# Antibody substitutions at a mixed polar and hydrophobic site on a UPF0250 protein

A surface that mixes charged side chains, exposed backbone, leucines and prolines poses a chemical problem: a binder must cover the nonpolar patches while replacing the hydrogen bonds that polar groups lose when buried away from water. Here that surface belonged to the UPF0250 protein GCM10007876_29280 from Oceanospirillaceae, and the binder was an antibody Fv. All structures and effects on binding were computed, so they are plausible estimates rather than measurements.

Target sequence: MQNQEPPKIEFPCPGYPIKVLGENAHDFQDFVIETLRGLMPEDDIDLLGMRSAPSRNGRFLSITVKIVAQSEGHLSTIHETFMSSSRVRMVL

Starting Fv, numbered sequentially along each chain: VH: QVQLQQSGAELVRPGTSVKISCKASGYTFTAYNMGWVKQRPGHGLEWIGDIDPFFGTANYNEKFKGKATLTADTSSSTAYMQLSSLTSEDSAVYFCATTRKNRLYWGQGTTLTVSS VL: DIQMTQSSSSFSVSLGDRTTITCKASEDIGSQLAWFQQKPGNAPRLLISGASNLQTGVPSRFSGSGSGKDYTLSITSLQTEDVATYYCQQNFLEPPTFGGGTKLEIK

In silico complex, binder last:
């Protein structure tokens, strides 16, 4: 039995992946983008690399986007901000 | 300056495997995903998948699962795509690409010819 | 998968003319559409993202518009360097998918 240790994260961390699972709506990507714009400069959001995938049964949309994370506190704020919305089911 | 340098053209027989490389320079390799695109003559463009070099995790177009395997070597800043069980349908130009600071960068392309 | 259709595979245009290239998605893609230019022997070049956002370094004679399922790329005052194949791509849902391409030729 051996667990792989995750890579150590130093801040600021460019390319930090955020996954947001939530409402399968055509404007959900825009919601995620606008939420991130309220939490960091636009250049810190990889808009061109953003990916969306439907859940298996189509009820949800999973948005994956890479950002520049500034600190553990910054990540906590991002998580809390997304989770405060009824449109968001999970943030990873 | 961002640069993606791909390995050279390949001529291979059906049923074999090939591994195409994409060496990155001018940016932090682990911070940005590396995508791969197939272009057959007259058939346009198809997204194969991408790899997150930091975590080593790949995400594939379902059409290419079992055909393509994406890996990355962080020590050499090189992404790889292995194509297996080659057929004539795999003859194409393959590009690597990455986004950084909302700019898109491409490798020069690698021509694969699968000849019977 | 979301199917992207470019109804014209090619057409000839005169220098200086205005031309448009159309792209239709099989479902609403929320304006998550890109336009690429590709010349023979080269990798594709991103011209427009998000249906209408012109990329840095792309001439202002290029513009994009549309919403829902229907999108257009406009080129005003066509130049010789605009001879190329143009692809649309949706990046709303995985897998991102491309249109079949539209080749512009000079009359």
């Amino acid at each position: 039995m051996q667990n792989q240790e995750p890579p150590k994260i130093e801040f600021p961390c460019p390319g930090y992946p955020i996954k947001v699972l939530g409402e399968n709506a055509h404007d959900f990507q825009d919601f995620v983008i606008e939420t991130l714009r309220g939490l960091m400069p636009e250049d810190d959001i990889d808009l061109l690399g953003m990916r969306s995938a439907p859940s298996r049964n189509g009820r949800f949309l999973s948005i994956t986007v890479k950002i520049v994370a500034q600190s553990e506190g910054h990540l906590s704020t991002i998580h809390e901000t997304f989770m405060s919305s009824s449109r968001v089911r999970m943030v990873l | 300056q961002v640069q993606l340098q791909q390995s050279g053209a390949e001529l291979v027989r059906p049923g074999t495997s090939v591994k195409i490389s994409c060496k990155a320079s001018g940016y932090t390799f682990t911070a940005y995903n590396m995508g791969w695109v197939k272009q057959r003559p007259g058939h346009g463009l198809e997204w194969i998948g991408d790899i997150d070099p930091f975590f080593g995790t790949a995400n594939y177009n379902e059409k290419f699962k079992g055909k393509a395997t994406l890996t990355a070597d962080t020590s050499s800043s090189t992404a790889y795509m292995q194509l297996s069980s080659l057929t004539s349908e795999d003859s194409a130009v393959y590009f690597c690409a990455t986004t950084r600071k909302n700019r898109l960068y491409w490798g020069q392309g690698t021509t694969l010819t699968v000849s019977s | 998968d979301i199917q992207m259709t470019q109804s014209s595979s090619s057409f000839s245009v005169s220098l200086g003319d205005r031309t448009t290239i159309t792209c239709k998605a099989s479902e609403d893609i929320g304006s998550q559409l890109a336009w690429f230019q590709q010349k023979p022997g080269n990798a594709p070049r991103l011209l427009i993202s998000g249906a209408s956002n012109l990329q840095t370094g792309v001439p202002s004679r290029f513009s994009g518009s549309g919403s829902g399922k229907d999108y257009t790329l406009s080129i005003t005052s066509l130049q010789t360097e605009d001879v190329a194949t143009y692809y649309c791509q949706q990046n709303f849902l995985e897998p991102p998918t491309f249109g079949g391409g539209t080749k512009l030729e000079i009359k």

Initially, heavy-chain D50 and D52 formed salt bridges with target R51 and K66, respectively, while heavy-chain F54 and F55 rested on target prolines. Heavy-chain T99 and N102 engaged target I45 to L48, and light-chain F92, L93 and E94 lay along target R51 to P54. Each variant was built on and compared with the incumbent, the best design so far.

## CDR-H3, CDR-H1 and the light-chain loops

Variant 1, heavy-chain N102Q with light-chain G30L, lowered predicted affinity. The asparagine had hydrogen-bonded to the backbone of target I45, L47 and L48, and the glycine had grazed target H26. Neither new side chain could be placed reliably, leaving the cause uncertain.

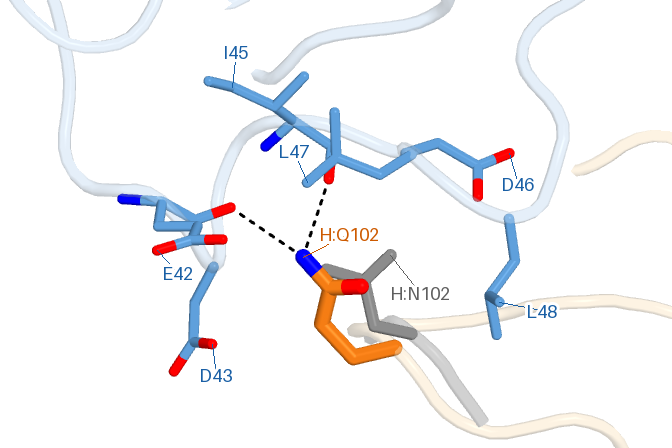
Heavy-chain N102Q near target I45, L47 and L48, with the old side chain gray, the new one orange and target residues blue. These views use one predicted model apiece and draw its polar contacts as dashes; the description keeps to bonds found in a majority of the models.

Variant 2, heavy-chain Y32S with light-chain N91T, raised predicted affinity and became the incumbent. The serine lay at the fringe of target K66, whereas the tyrosine had lacked a stable partner. Light-chain position 91 exchanged faint contacts with target Q29, L48 and M50 for a faint contact with S52, and light-chain F92 gained packing against target L61. These small shifts did not clearly explain the gain.

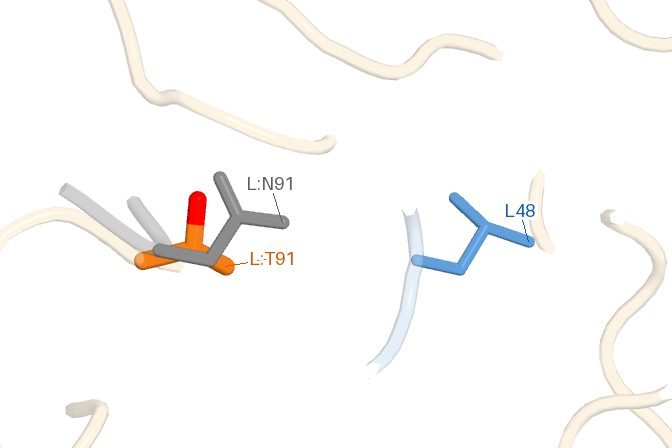
Light-chain N91T beside target L48.

With light-chain G30Q/E94Y, variant 3, predicted affinity fell. The glutamine gained a hydrogen bond to the backbone of target H26. The tyrosine preserved backbone pairing with target S52 and packing against R51, but lost the glutamate's salt bridge to that arginine. The missing charge was a plausible cause, although neither substitution was tested alone.

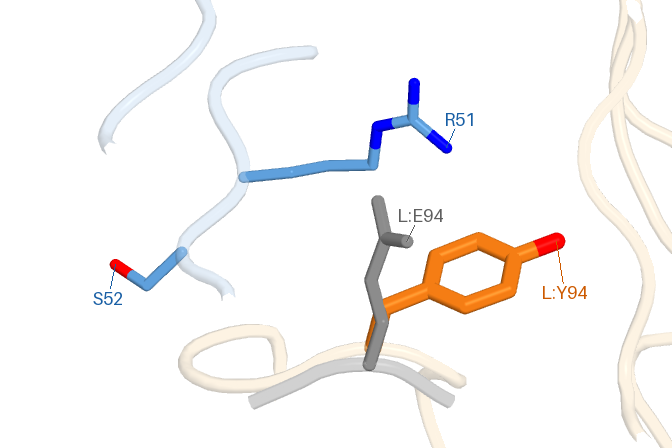
Light-chain E94Y with target R51 and S52.

## CDR-H2 and the target's lysine and prolines

Heavy-chain D52W/F54I reduced predicted affinity in variant 4. Tryptophan lay against target P17, T64 and K66 but could not replace the aspartate's salt bridge to K66. Isoleucine contacted target I9 and P17 instead of P7 and I9. Covering a lysine while removing its countercharge may have outweighed the added packing.

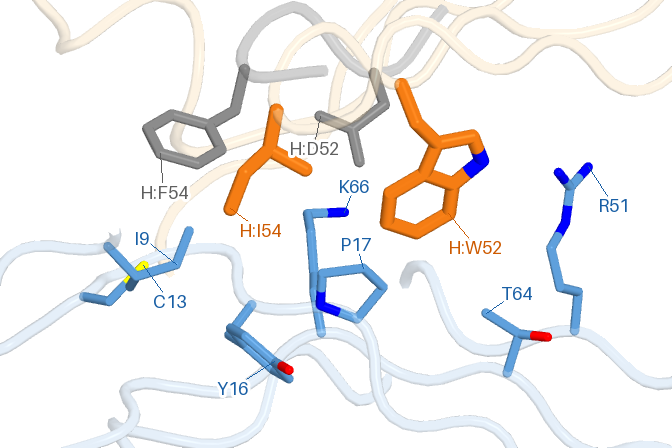
Heavy-chain D52W/F54I among target I9, P17, T64 and K66.

Variant 5 carried heavy-chain F55P/R103H, and predicted affinity dropped. The phenylalanine had covered target P7 and P17, whereas proline made no lasting contact. Heavy-chain position 103 only skimmed target L48 before and after. Aromatic rings stack well on prolines, so losing that ring probably contributed.

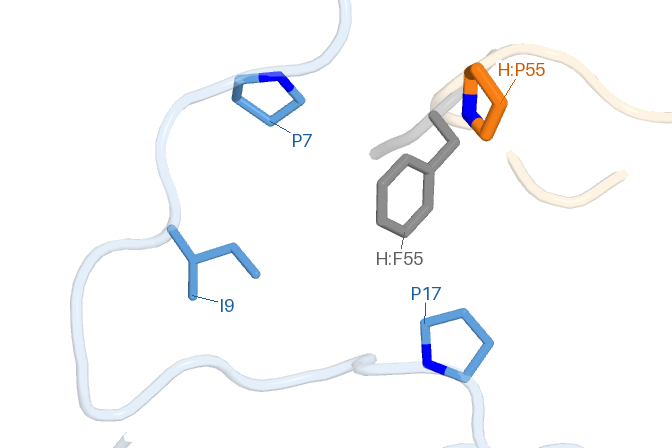
Heavy-chain F55P near target P7, I9 and P17.

## Around target H26 and L47

Light-chain D28Q/G30S, variant 6, left predicted affinity about level and was not retained. Glutamine lay against target H26 as aspartate had, and serine added a hydrogen bond to that histidine's backbone. Packing at target L47 and L61 was lost, perhaps offsetting the new bond.

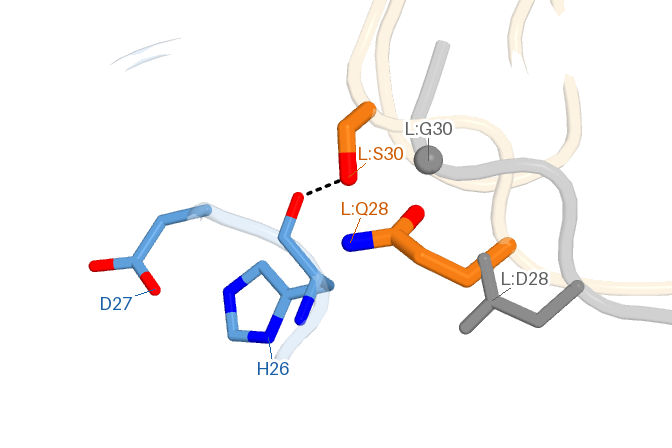
Light-chain D28Q/G30S beside target H26 and D27.

Variant 7 combined heavy-chain K101L with light-chain F92Y; predicted affinity hardly moved, and the incumbent stood. Leucine made fuller contact with target D43, though it offered a carboxylate no polar partner. Tyrosine kept the backbone hydrogen bond to target S52 and the contact with H26, but lost that with L61.

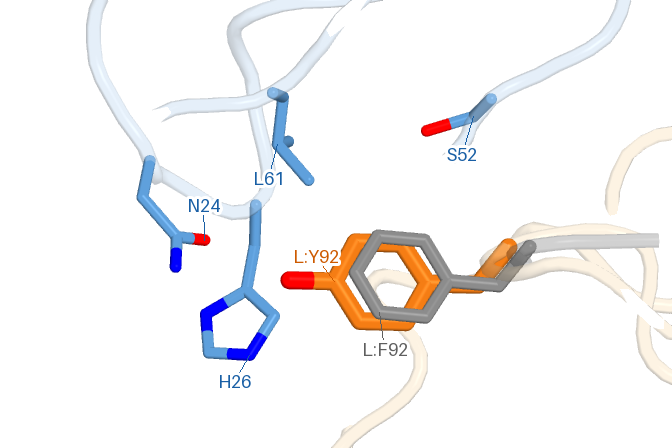
Light-chain F92Y with target N24, H26, S52 and L61.

Light-chain D28Q alone, variant 8, made no appreciable difference to predicted affinity and was set aside. Both side chains rested against target H26, suggesting that this contact did not require a negative charge.

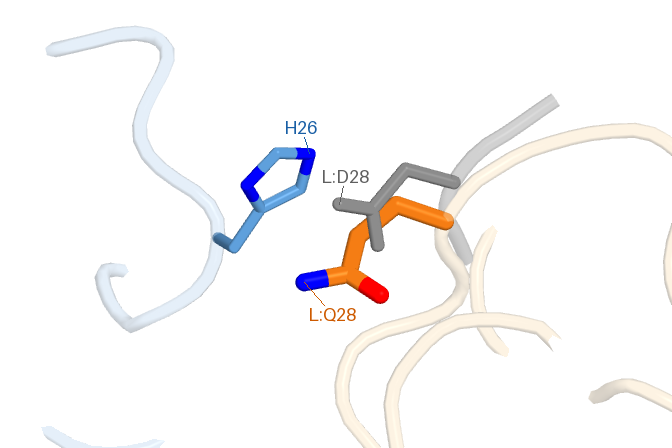
Light-chain D28Q next to target H26.

In variant 9, heavy-chain N102Q with the light-chain reversion T91N, predicted affinity held steady, and neither was kept. The longer amide hydrogen-bonded to the backbone of target E42 instead of L47, while the restored asparagine brushed target Q29. Light-chain E94 also lost its salt bridge to target R51, so that pairing did not appear indispensable.

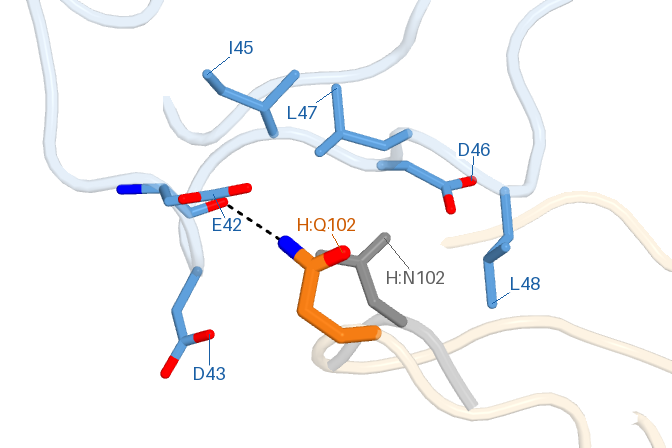
Heavy-chain N102Q alongside target E42 and L47.

Heavy-chain N102Y, variant 10, sent predicted affinity sharply down. Tyrosine hydrogen-bonded to the side chain and backbone of target E42 and packed against E42 and L47, but gave up the bond to the L47 backbone. Because glutamine had made a similar exchange without net cost in variant 9, the ring's bulk was the likelier problem.

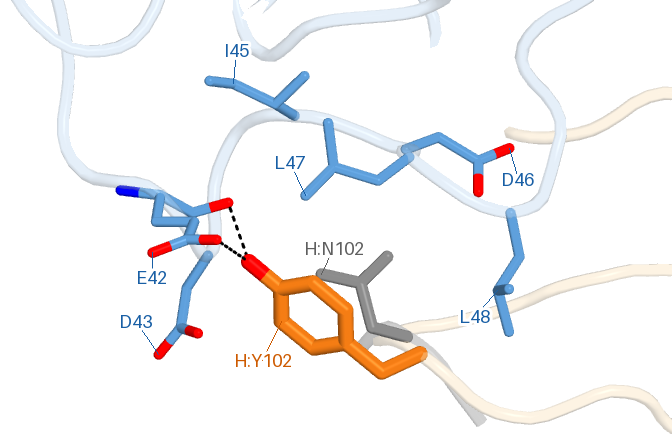
Heavy-chain N102Y amid target E42, I45 and L47.

Variant 11 paired heavy-chain S32H with light-chain G30I, and predicted affinity declined. Histidine, like serine, only grazed target K66. Isoleucine settled against target H26, which glycine had scarcely reached, but packing at target L47, A53 and L61 disappeared. The larger side chains may have shifted neighboring loops, though their effects could not be separated.

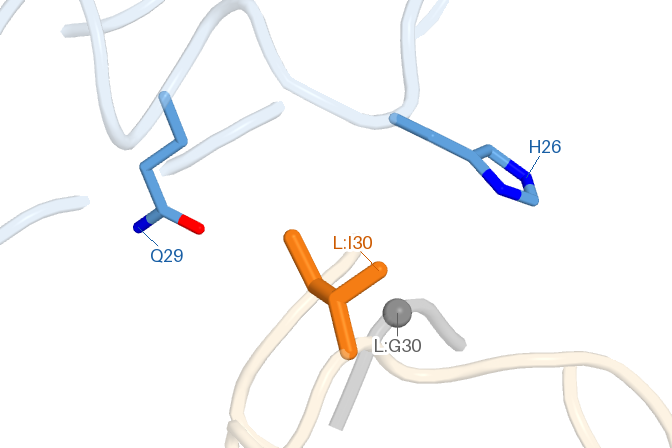
Light-chain G30I near target H26 and Q29.

## The heavy chain at target P7 and D46

Heavy-chain F54L increased predicted affinity, making variant 12 the incumbent. The phenylalanine had rested on target P7 and I9, whereas leucine made only glancing contacts with P7, C13, G15, P17 and K66. Nearby, target K66 gained a hydrogen bond from the heavy-chain T30 backbone and packing from heavy-chain D52. The smaller side chain may have let these loops close around the lysine.

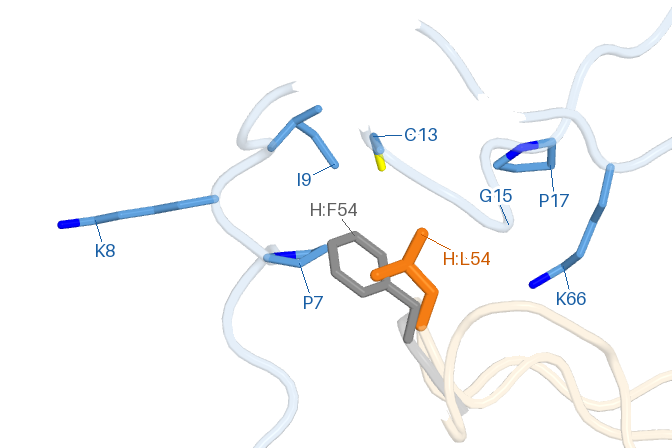
Heavy-chain F54L among target P7, I9, P17 and K66.

After heavy-chain T99S, variant 13, predicted affinity was essentially unchanged, and threonine stayed. Serine preserved the hydrogen bond to target D46 and the packing against L48, and added a bond to the G49 backbone, while light-chain Q32 lost one to the backbone of target H26. The threonine methyl group thus seemed dispensable.

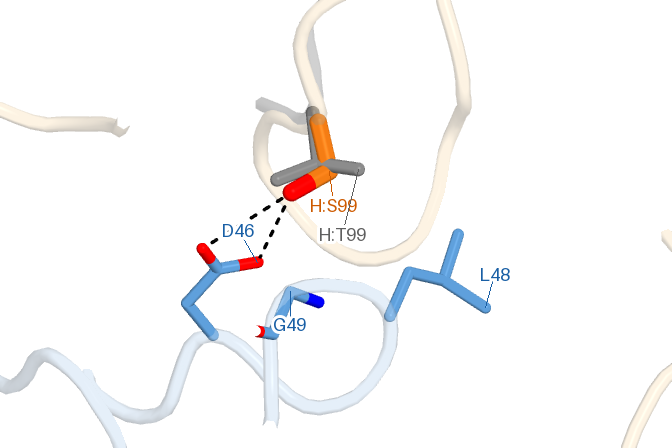
Heavy-chain T99S with target D46, L48 and G49.

Heavy-chain T99Y, variant 14, caused a steep fall in predicted affinity. Tyrosine lay against target L48 and G49 but no longer hydrogen-bonded to D46. Heavy-chain T30 also lost its bond to target K66, and heavy-chain N102 its packing against target L47. The ring presumably held its hydroxyl too far out and crowded a site that suited serine or threonine.

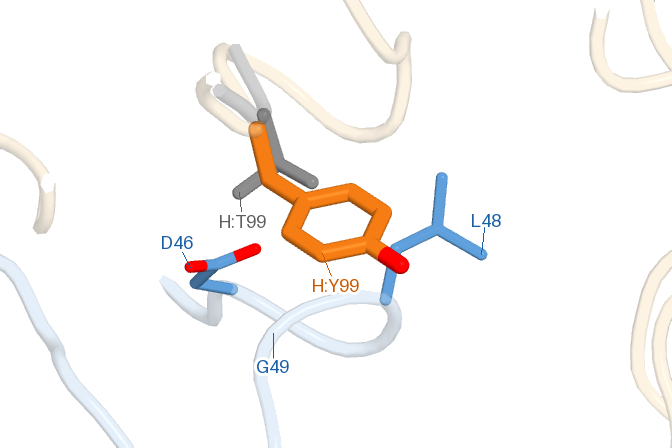
Heavy-chain T99Y beside target D46, L48 and G49.

## CDR-L3 and the surrounding loops

With light-chain L93D/P96L, variant 15, predicted affinity rose, and both substitutions passed into the incumbent. Position 93 shifted its contact from target A53 to P54. Leucine at 96 reached target R51, where proline had lacked a consistent partner, and may have complemented the arginine's nonpolar stem. Light-chain Q32 also gained a hydrogen bond to target S52, and light-chain F92 gained packing against target P54. Neither substitution could be credited alone.

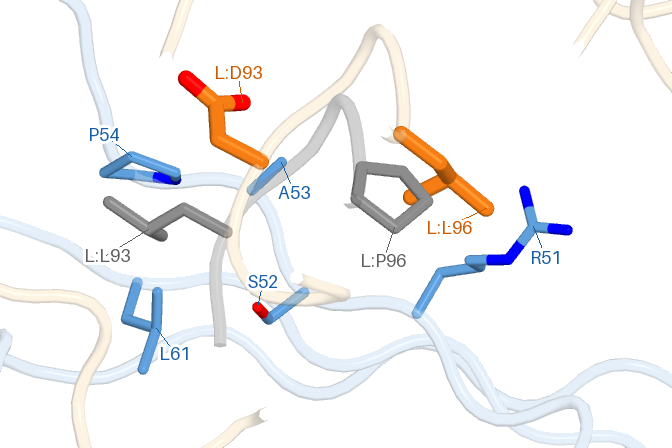
Light-chain L93D/P96L along target R51, S52, A53 and P54.

Variant 16, heavy-chain T28S/T99S, roughly matched the incumbent in predicted affinity and was not carried forward. Position 28 remained at the edge of target P14, and serine at 99 again maintained the contacts with target D46 and L48. Both exchanges kept a short side chain with a hydroxyl, which probably accounted for the tolerance.

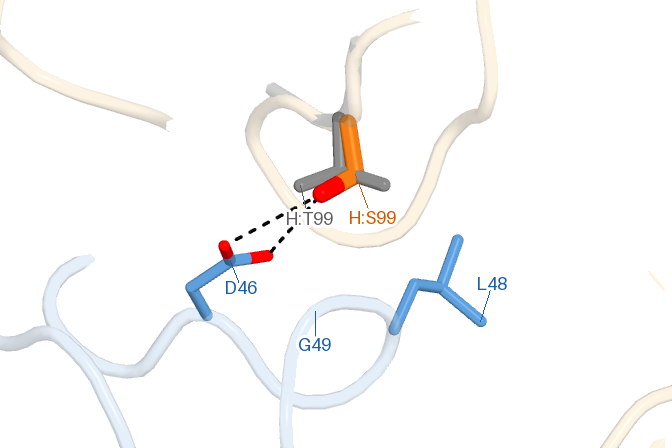
Heavy-chain T99S near target D46, L48 and G49.

Heavy-chain T28V with light-chain G30T, variant 17, had no evident effect on predicted affinity, so the incumbent remained. Valine made fuller contact with target P14, and the new threonine reached target H26, where glycine had made no stable contact. Extra packing at these positions apparently offered little.

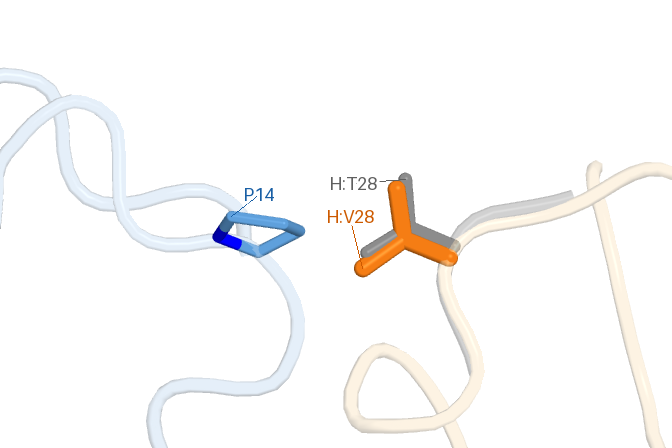
Heavy-chain T28V next to target P14.

Variant 18 introduced heavy-chain R100Y and light-chain F92Y; predicted affinity rose, and both were kept. Heavy-chain position 100 had no persistent target contact before or after. The light-chain tyrosine added a hydrogen bond to target N24 while retaining the contacts with S52, P54 and L61. Heavy-chain S32 and N102 also gained bonds to target D46 and the I45 backbone, respectively. In variant 7, F92Y had come with neither the N24 bond nor a gain, so the benefit may have depended on the remodeled CDR-L3 or on an indirect effect of R100Y.

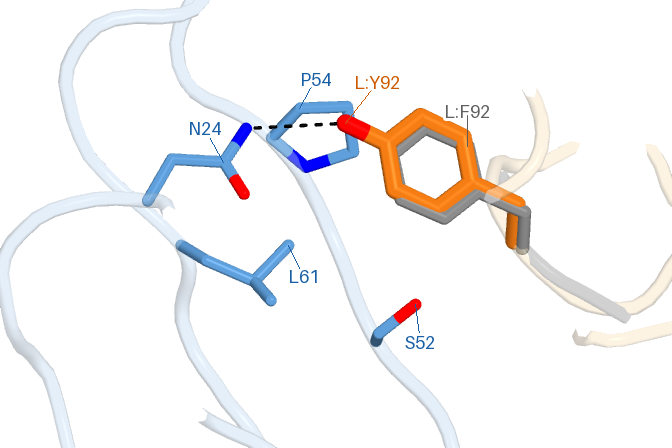
Light-chain F92Y with target N24, S52, P54 and L61.

## The whole interface

Variant 18 was the best design overall, with a confidently modelled interface and predicted affinity far above that of the starting Fv. It carried heavy-chain Y32S/F54L/R100Y and light-chain N91T/F92Y/L93D/P96L.

Final Fv: VH: QVQLQQSGAELVRPGTSVKISCKASGYTFTASNMGWVKQRPGHGLEWIGDIDPLFGTANYNEKFKGKATLTADTSSSTAYMQLSSLTSEDSAVYFCATTYKNRLYWGQGTTLTVSS VL: DIQMTQSSSSFSVSLGDRTTITCKASEDIGSQLAWFQQKPGNAPRLLISGASNLQTGVPSRFSGSGSGKDYTLSITSLQTEDVATYYCQQTYDEPLTFGGGTKLEIK

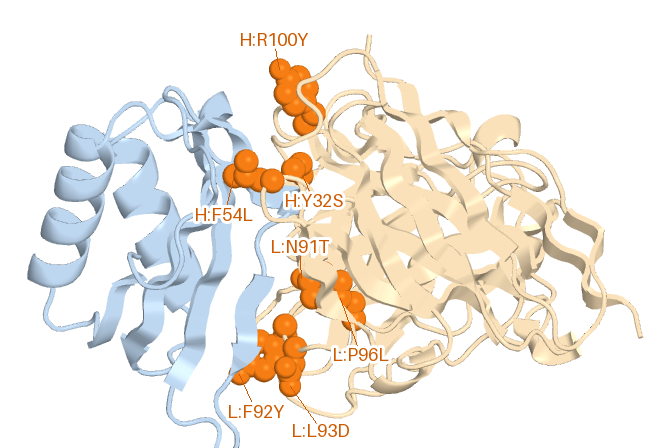
The final complex, with the target pale blue, the binder pale orange and side chains that differ from the start as orange spheres.

The predictions favored carboxylates facing the target's basic residues: heavy-chain D52 at target K66, and heavy-chain D50 and light-chain E94 at target R51. Along target E42 to L48, they favored compact hydrogen-bonding groups, namely threonine or serine at heavy-chain 99 and asparagine at heavy-chain 102. Near target I9 and P17, the preferred heavy-chain pair was leucine at 54 and phenylalanine at 55. Light-chain Y92, D93 and L96 covered target R51, P54 and L61, although these residues, like the small heavy-chain S32, were supported only in combination.

The clearest thing to avoid was tyrosine at heavy-chain 99 or 102, where it sharply lowered predicted affinity despite making new contacts. Paired substitutions argued more tentatively against aromatic replacements for heavy-chain D52 or light-chain E94, proline at heavy-chain 55, and side chains larger than threonine at light-chain 30.